The target is a Roadblock/LC7 domain protein from Thermaceae, possibly a single domain of it: MKHELDRILQTLCQALPEATGAVVASSEGLVVASYPEDLEPTRVAVMAALAHELGQRVASTLSQGNFHEATVCGEQGCVSLYSIDGGVLLAVQLPAGVNLGLVHLEARSSAYRIRQALRPSSPGF

The starting binder was an antibody Fv: VH: QVQLVQSGAEVKKPGASVKVSCKASGYGSTSLMISWVRQAPGQGIEWMGWIILITGTTNYAQKVQGRVTMTTDRSTSTAYMDLRSLRSDDTAVYYCARKEFTVTLDDISLNYLAVWGQGTTVTVSS VL: DVVMTQSPLSLPVTLGQPASISCRSSQSLYDDFFGNQLNWFQQRPGQSPRRLIYKASKRASGVPDRFSGSGSGTDFTLKISRVEAEDVGFYYCMQSKKFPLTFGGGTKVEIK

The site comprised a helical patch (target T42, R43, V46, M47, A49 and L50), a loop and strand around target E28, G29, L30 and V32, and a region near the chain ends, including target M1 and L118. Light-chain CDR-L1 and heavy-chain CDR-H3 shared the helical patch, while the heavy chain also reached the loop and the chain ends. Numbering is sequential along each chain and follows no antibody scheme. All structures and binding effects here came from computation rather than experiment.

## Variant 1: heavy-chain 108

Substituting I to W at heavy-chain position 108 was predicted to improve binding. The isoleucine had only grazed target V46 and L50, whereas the tryptophan rested against V46 and M47. Its broad ring probably covered hydrophobic surface that the smaller side chain could not reach. This variant became the incumbent, the design on which further substitutions were made.

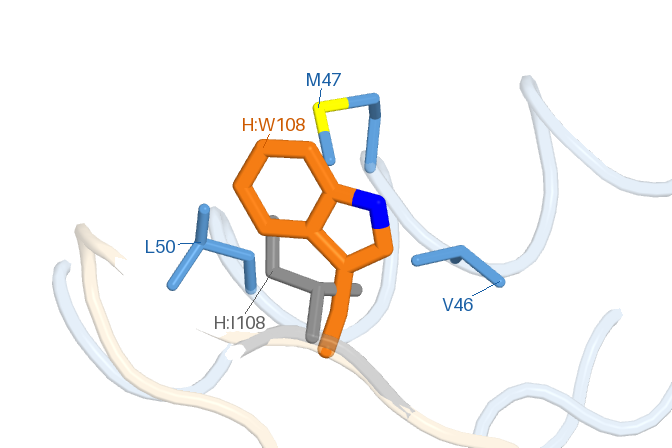
I to W at heavy-chain position 108, with the old side chain in gray, the new one in orange, and target V46, M47 and L50 in blue. In every panel, a dashed line is a polar contact in that particular model; the text goes by what most predictions agree on, which may be fewer bonds.

## Variant 2: heavy-chain 105

With L to I at heavy-chain position 105, predicted binding was essentially unchanged. Both isomers merely brushed target L50. Elsewhere, heavy-chain M33 and L110 lost their packing against target L30 and V46, respectively, at no evident cost. The incumbent stayed.

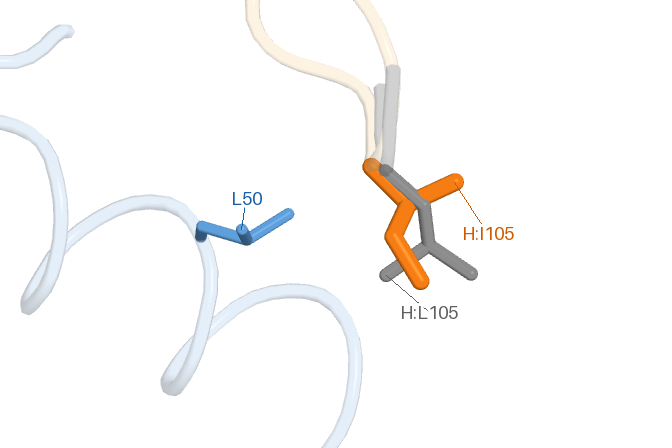
L to I at heavy-chain position 105, beside target L50.

## Variant 3: heavy-chain 31, light-chain 33

Combining S to G at heavy-chain position 31 with F to G at light-chain position 33 was predicted to impair binding, and neither was kept. The serine had made only glancing contacts, but the phenylalanine had lain against target R43, V46 and M47. The variant could not be placed reliably on the target. Losing the ring is a plausible cause, although either glycine may also have loosened its loop.

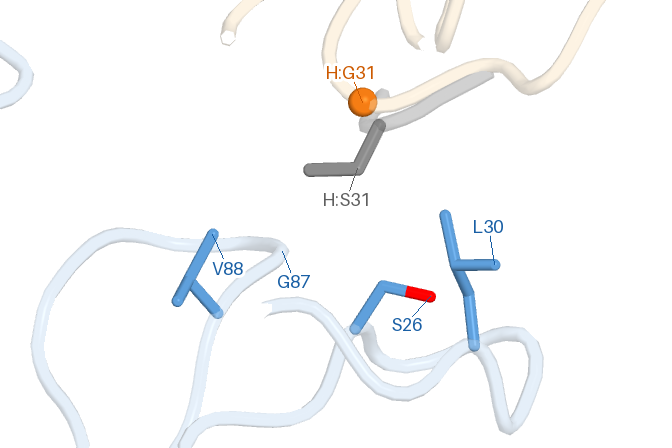
S to G at heavy-chain position 31, overlaid on the incumbent's pose, with target S26, L30, G87 and V88.

## Variant 4: heavy-chain 52 and 98

The heavy-chain substitutions I to L at position 52 and R to K at position 98 left the modelled interface about as good as before. Leucine preserved the contact with target L30. Lysine did not maintain the arginine's salt bridge to target E28, suggesting that this charge pair was dispensable here. The incumbent was retained.

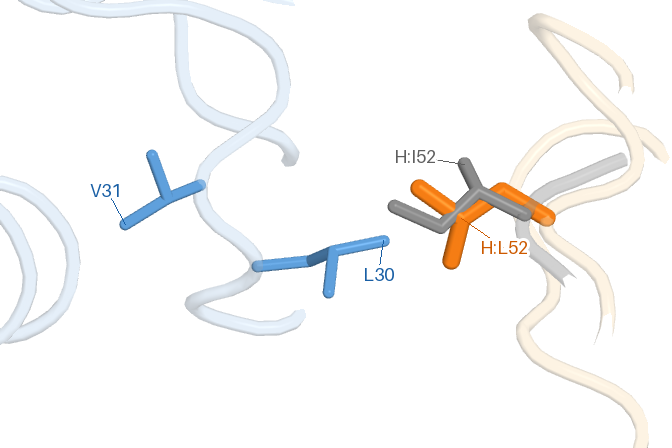
I to L at heavy-chain position 52, near target L30 and V31.

## Variant 5: heavy-chain 52 and 55

After I to F at heavy-chain position 52 and T to S at heavy-chain position 55, the modelled interface deteriorated. Phenylalanine added target S26 and V32 to the existing L30 contact, while serine kept little of the threonine's contact with target M1. The ring may have crowded the site, or the missing methyl group may have mattered. Both substitutions were dropped.

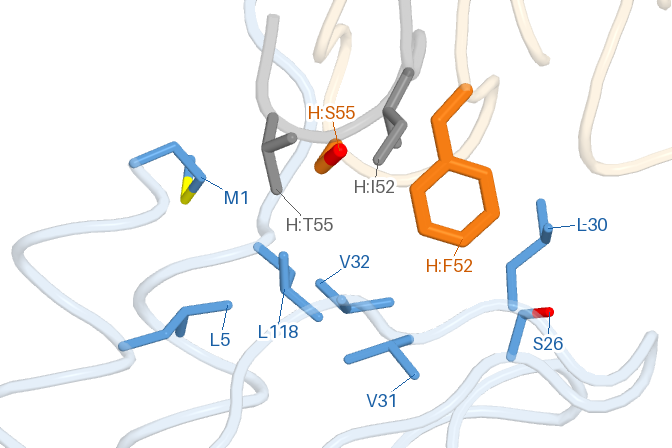
I to F at heavy-chain position 52 and T to S at 55, with target residues including M1, S26, L30 and V32.

## Variant 6: heavy-chain 108, light-chain 34

A variant carrying W to F at heavy-chain position 108 and F to L at light-chain position 34 was expected to be a weaker binder, and was set aside. Heavy-chain F108 still covered target V46 and M47, and heavy-chain F101 gained contact with target L50. Light-chain L34, however, lost the ring's hold on target T42 and V46, which makes it the likelier cause.

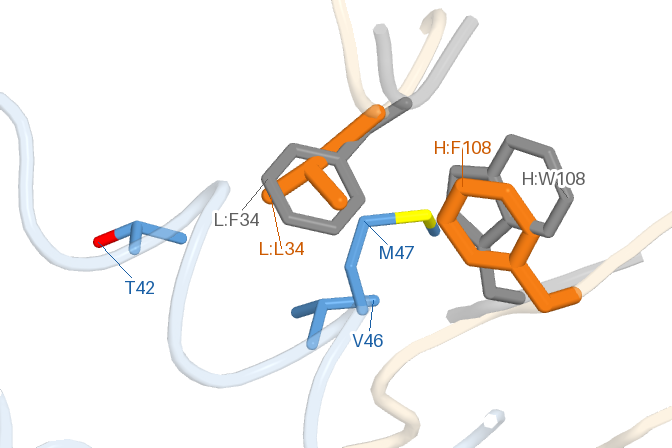
W to F at heavy-chain position 108 and F to L at light-chain position 34, with target T42, V46 and M47.

## Variant 7: heavy-chain 101, light-chain 33

Together, F to V at heavy-chain position 101 and F to E at light-chain position 33 were predicted to impair binding severely. The heavy-chain ring had contacted target E28, G29, V46 and A49, and the light-chain ring R43, V46 and M47. No dependable pose emerged. Removing both rings and putting a charge beside a largely hydrophobic patch probably outweighed any attraction to target R43. The incumbent stood.

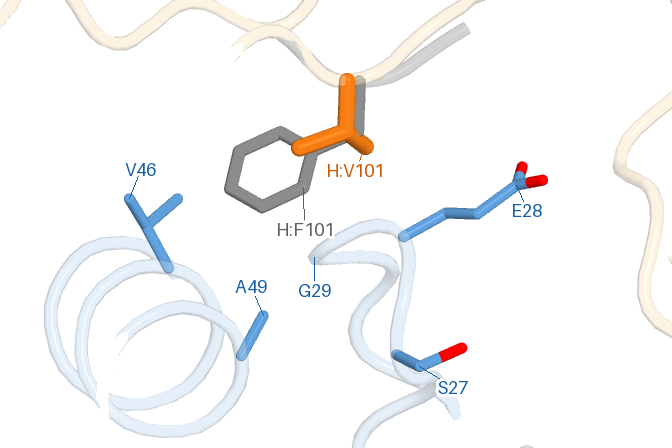
F to V at heavy-chain position 101, overlaid on the incumbent's pose, with target S27, E28, G29, V46 and A49.

## Variant 8: heavy-chain 32 and 54

With L to R at heavy-chain position 32 and I to Y at heavy-chain position 54, the Fv was expected to be a much weaker binder. The leucine had had no stable target contact, and the isoleucine had sat against target L118. The variant's binding mode was unresolved, so a poorly accommodated charge or an oversized ring are only possibilities. Neither was carried forward.

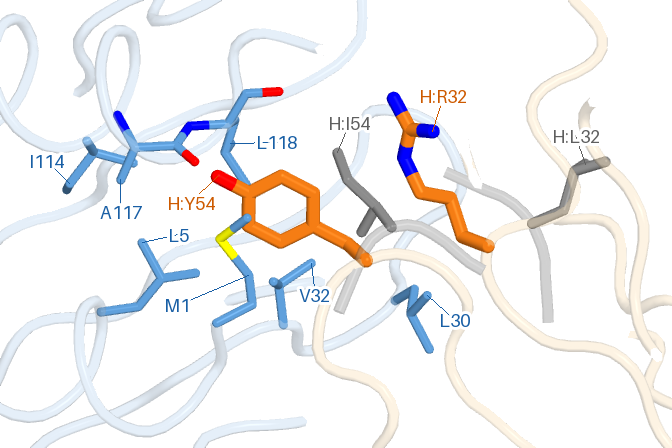
L to R at heavy-chain position 32 and I to Y at 54, overlaid on the incumbent's pose, with target residues including M1, L30, V32 and L118.

## Variant 9: heavy-chain 55 and 111

Changing T to V at heavy-chain position 55 and N to D at heavy-chain position 111 made little difference to predicted binding. Valine, with a methyl in place of threonine's hydroxyl, kept target M1 and added V32. Position 111 made no lasting contact either way. Heavy-chain I54 lost target L118 and heavy-chain R98 lost its salt bridge, so gains and losses may have cancelled. The incumbent remained.

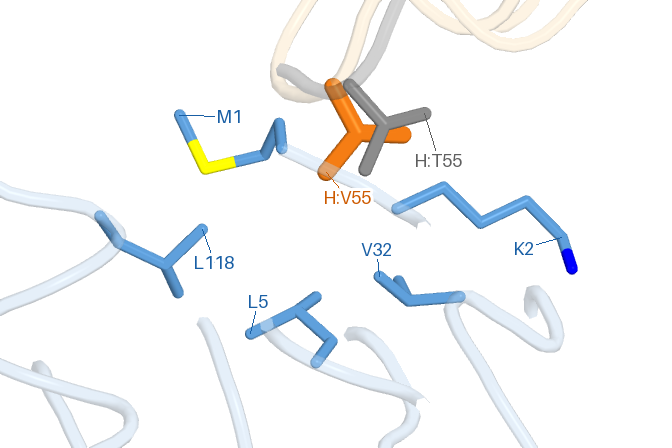
T to V at heavy-chain position 55, among target M1, K2, L5, V32 and L118.

## Variant 10: heavy-chain 101, light-chain 34

When F to H at heavy-chain position 101 was paired with F to P at light-chain position 34, the modelled interface deteriorated sharply. Both phenylalanines had leaned on target V46, and the variant had no credible pose. Histidine is more polar and proline restricts the backbone, so either could have disrupted this hydrophobic cluster. The pair was discarded.

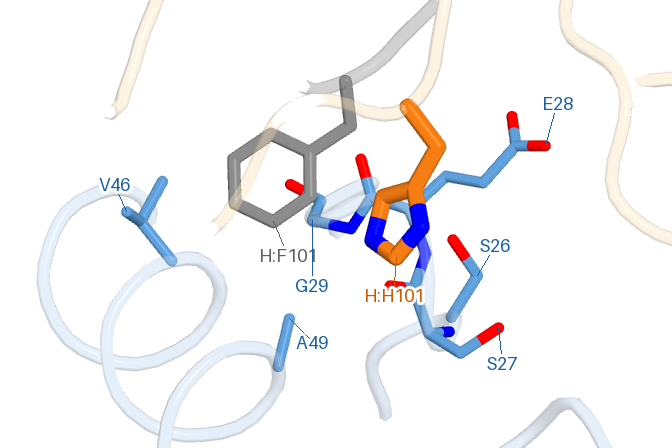
F to H at heavy-chain position 101, overlaid on the incumbent's pose, with target residues including E28, G29, V46 and A49.

## Variant 11: heavy-chain 32 and 101

The variant with L to S at heavy-chain position 32 and F to L at heavy-chain position 101 was expected to be a stronger binder, and became the incumbent. Serine made a faint new contact with target L30. Leucine kept target E28 and V46 but gave up G29 and A49, and heavy-chain K99 lost a hydrogen bond to the target E28 backbone. These contacts do not explain the gain, though position 101 evidently did not need a ring.

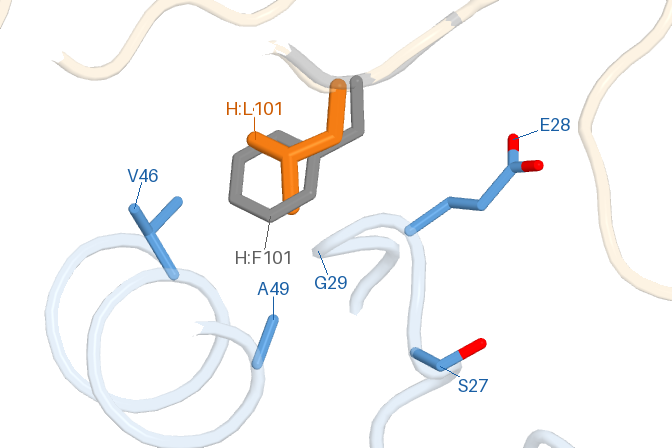
F to L at heavy-chain position 101, with target S27, E28, G29, V46 and A49.

## Variant 12: heavy-chain 99 and 108

Introducing K to R at heavy-chain position 99 and W to F at heavy-chain position 108 left predicted binding about level, so neither was adopted. Where lysine had skimmed the target loop, arginine hydrogen-bonded to the backbone of E28 and G29 and lay against L30. Phenylalanine contacted target L50 as well as V46 and M47. However, heavy-chain L110 lost target V46 and light-chain F33 lost target M47, perhaps offsetting those gains.

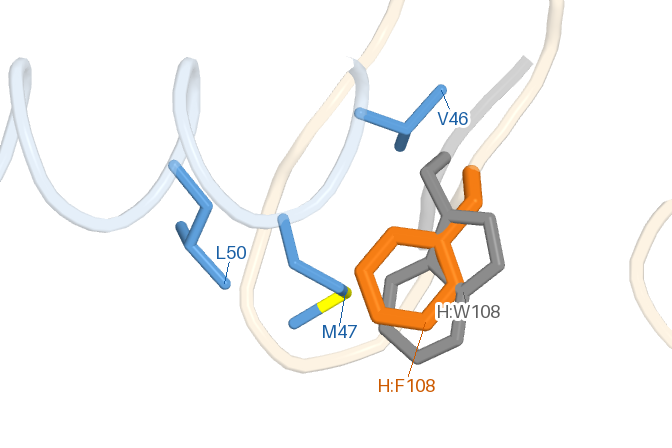
W to F at heavy-chain position 108, with target V46, M47 and L50.

## Variant 13: heavy-chain 99 and 100

With K to R at heavy-chain position 99 and E to D at heavy-chain position 100, the modelled interface improved, giving a new incumbent. Arginine hydrogen-bonded to the target G29 backbone and packed against L30. Aspartate lost the glutamate's marginal contact with target E28, possibly easing repulsion between like charges, while heavy-chain L101 slipped off target V46. Arginine had brought no net gain in variant 12, so its partner substitution appeared to matter.

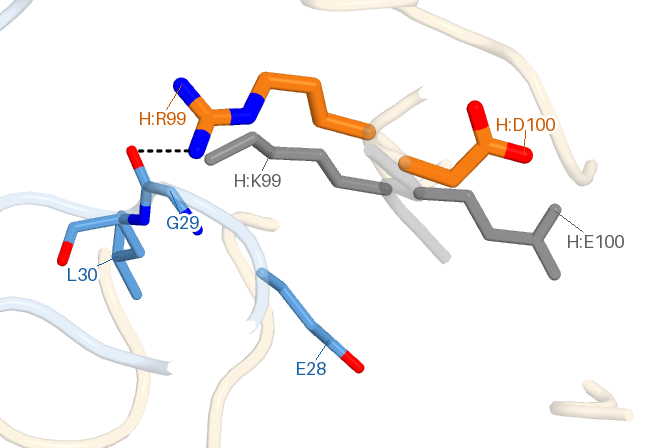
K to R at heavy-chain position 99 and E to D at 100, beside target E28, G29 and L30.

## Variant 14: light-chain 32 and 33

The light-chain substitutions D to W at position 32 and F to W at position 33 were predicted to impair binding. The first traded a salt bridge with target R43 for simple packing, and the second kept target R43 and M47 but lost V46. Extra aromatic bulk seemingly could not replace the charge pair and the phenylalanine's fit, even though heavy-chain L101 regained target V46. The incumbent was unchanged.

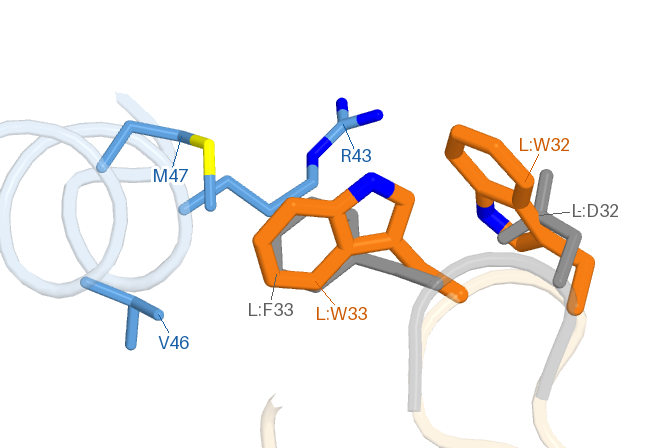
D to W at light-chain position 32 and F to W at 33, with target R43, V46 and M47.

## Variant 15: heavy-chain 98

On its own, R to Y at heavy-chain position 98 was expected to give a far weaker binder, and it was rejected. The salt bridge to target E28 became a hydrogen bond, and heavy-chain I54 lost contact with target V32. Since variants 4 and 9 had lost that bridge without a net penalty, its loss is an inadequate explanation. A bulky ring at the base of CDR-H3 may instead have disturbed the loop.

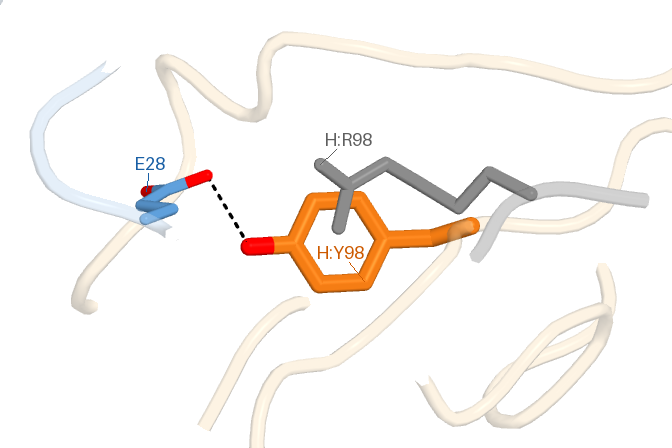
R to Y at heavy-chain position 98, next to target E28.

## Variant 16: heavy-chain 55, light-chain 56

Pairing T to V at heavy-chain position 55 with A to V at light-chain position 56 was predicted to improve binding, and both were kept. The threonine had rested on target K2, whereas valine met the hydrophobic M1 and V32. Heavy-chain I54 gained packing against target L118, heavy-chain R74 a hydrogen bond to the target R119 backbone, and heavy-chain L101 a backbone hydrogen bond to target E28. Heavy-chain R98 lost its salt bridge.

Light-chain position 56 made no stable target contact before or after. It may still have helped indirectly, since the same heavy-chain valine had given no net gain in variant 9.

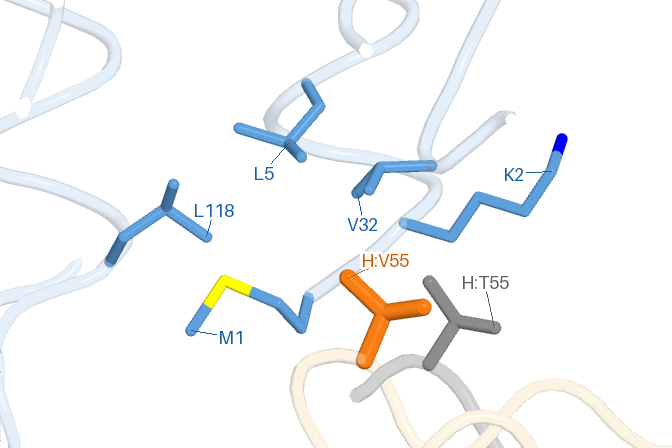
T to V at heavy-chain position 55, with target M1, K2, L5, V32 and L118.

## The resulting design

Variant 16 was the best overall, with a confidently modelled interface and much better predicted binding than the start: VH: QVQLVQSGAEVKKPGASVKVSCKASGYGSTSSMISWVRQAPGQGIEWMGWIILIVGTTNYAQKVQGRVTMTTDRSTSTAYMDLRSLRSDDTAVYYCARRDLTVTLDDWSLNYLAVWGQGTTVTVSS VL: DVVMTQSPLSLPVTLGQPASISCRSSQSLYDDFFGNQLNWFQQRPGQSPRRLIYKVSKRASGVPDRFSGSGSGTDFTLKISRVEAEDVGFYYCMQSKKFPLTFGGGTKVEIK

It carried heavy-chain S32, V55, R99, D100, L101 and W108, along with light-chain V56.

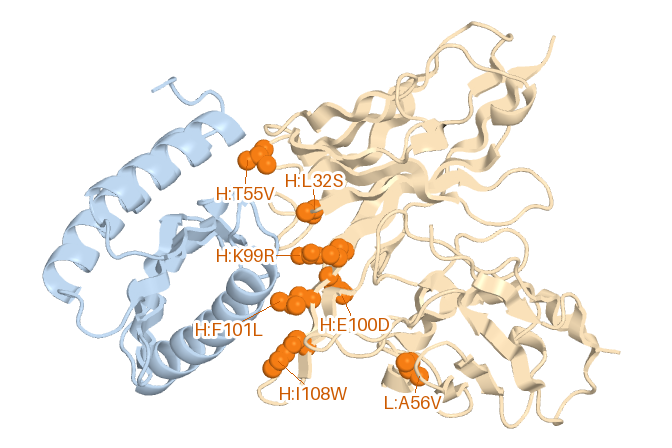
The whole final complex, with the target in pale blue, the binder in pale orange, and side chains that differ from the start as orange spheres.

On the helical patch, the predictions favor aromatic cover for target V46 and M47, supplied by heavy-chain W108 and light-chain F33 and F34. Of the retained substitutions, only W108 was tested alone. Beside this cluster, the acidic light-chain D32 paired with target R43, and the aliphatic heavy-chain V103 and L105 covered target L50.

At the target's E28 to L30 loop, the favored combination had arginine at heavy-chain 99 to bond with the backbone, aspartate at 100 and leucine at 101, with heavy-chain M33 and I52 against target L30. Around target M1, V32 and L118, the predictions favor compact hydrophobic side chains at heavy-chain 54 and 55, with heavy-chain R74 bonding to the nearby target backbone.

They argue most directly against tyrosine at heavy-chain 98. With less certainty, because the substitutions came in pairs, they also disfavor replacing light-chain D32, F33 or F34, putting large rings at heavy-chain 52 or 54, and using arginine at heavy-chain 32, serine at 55, or valine or histidine at 101.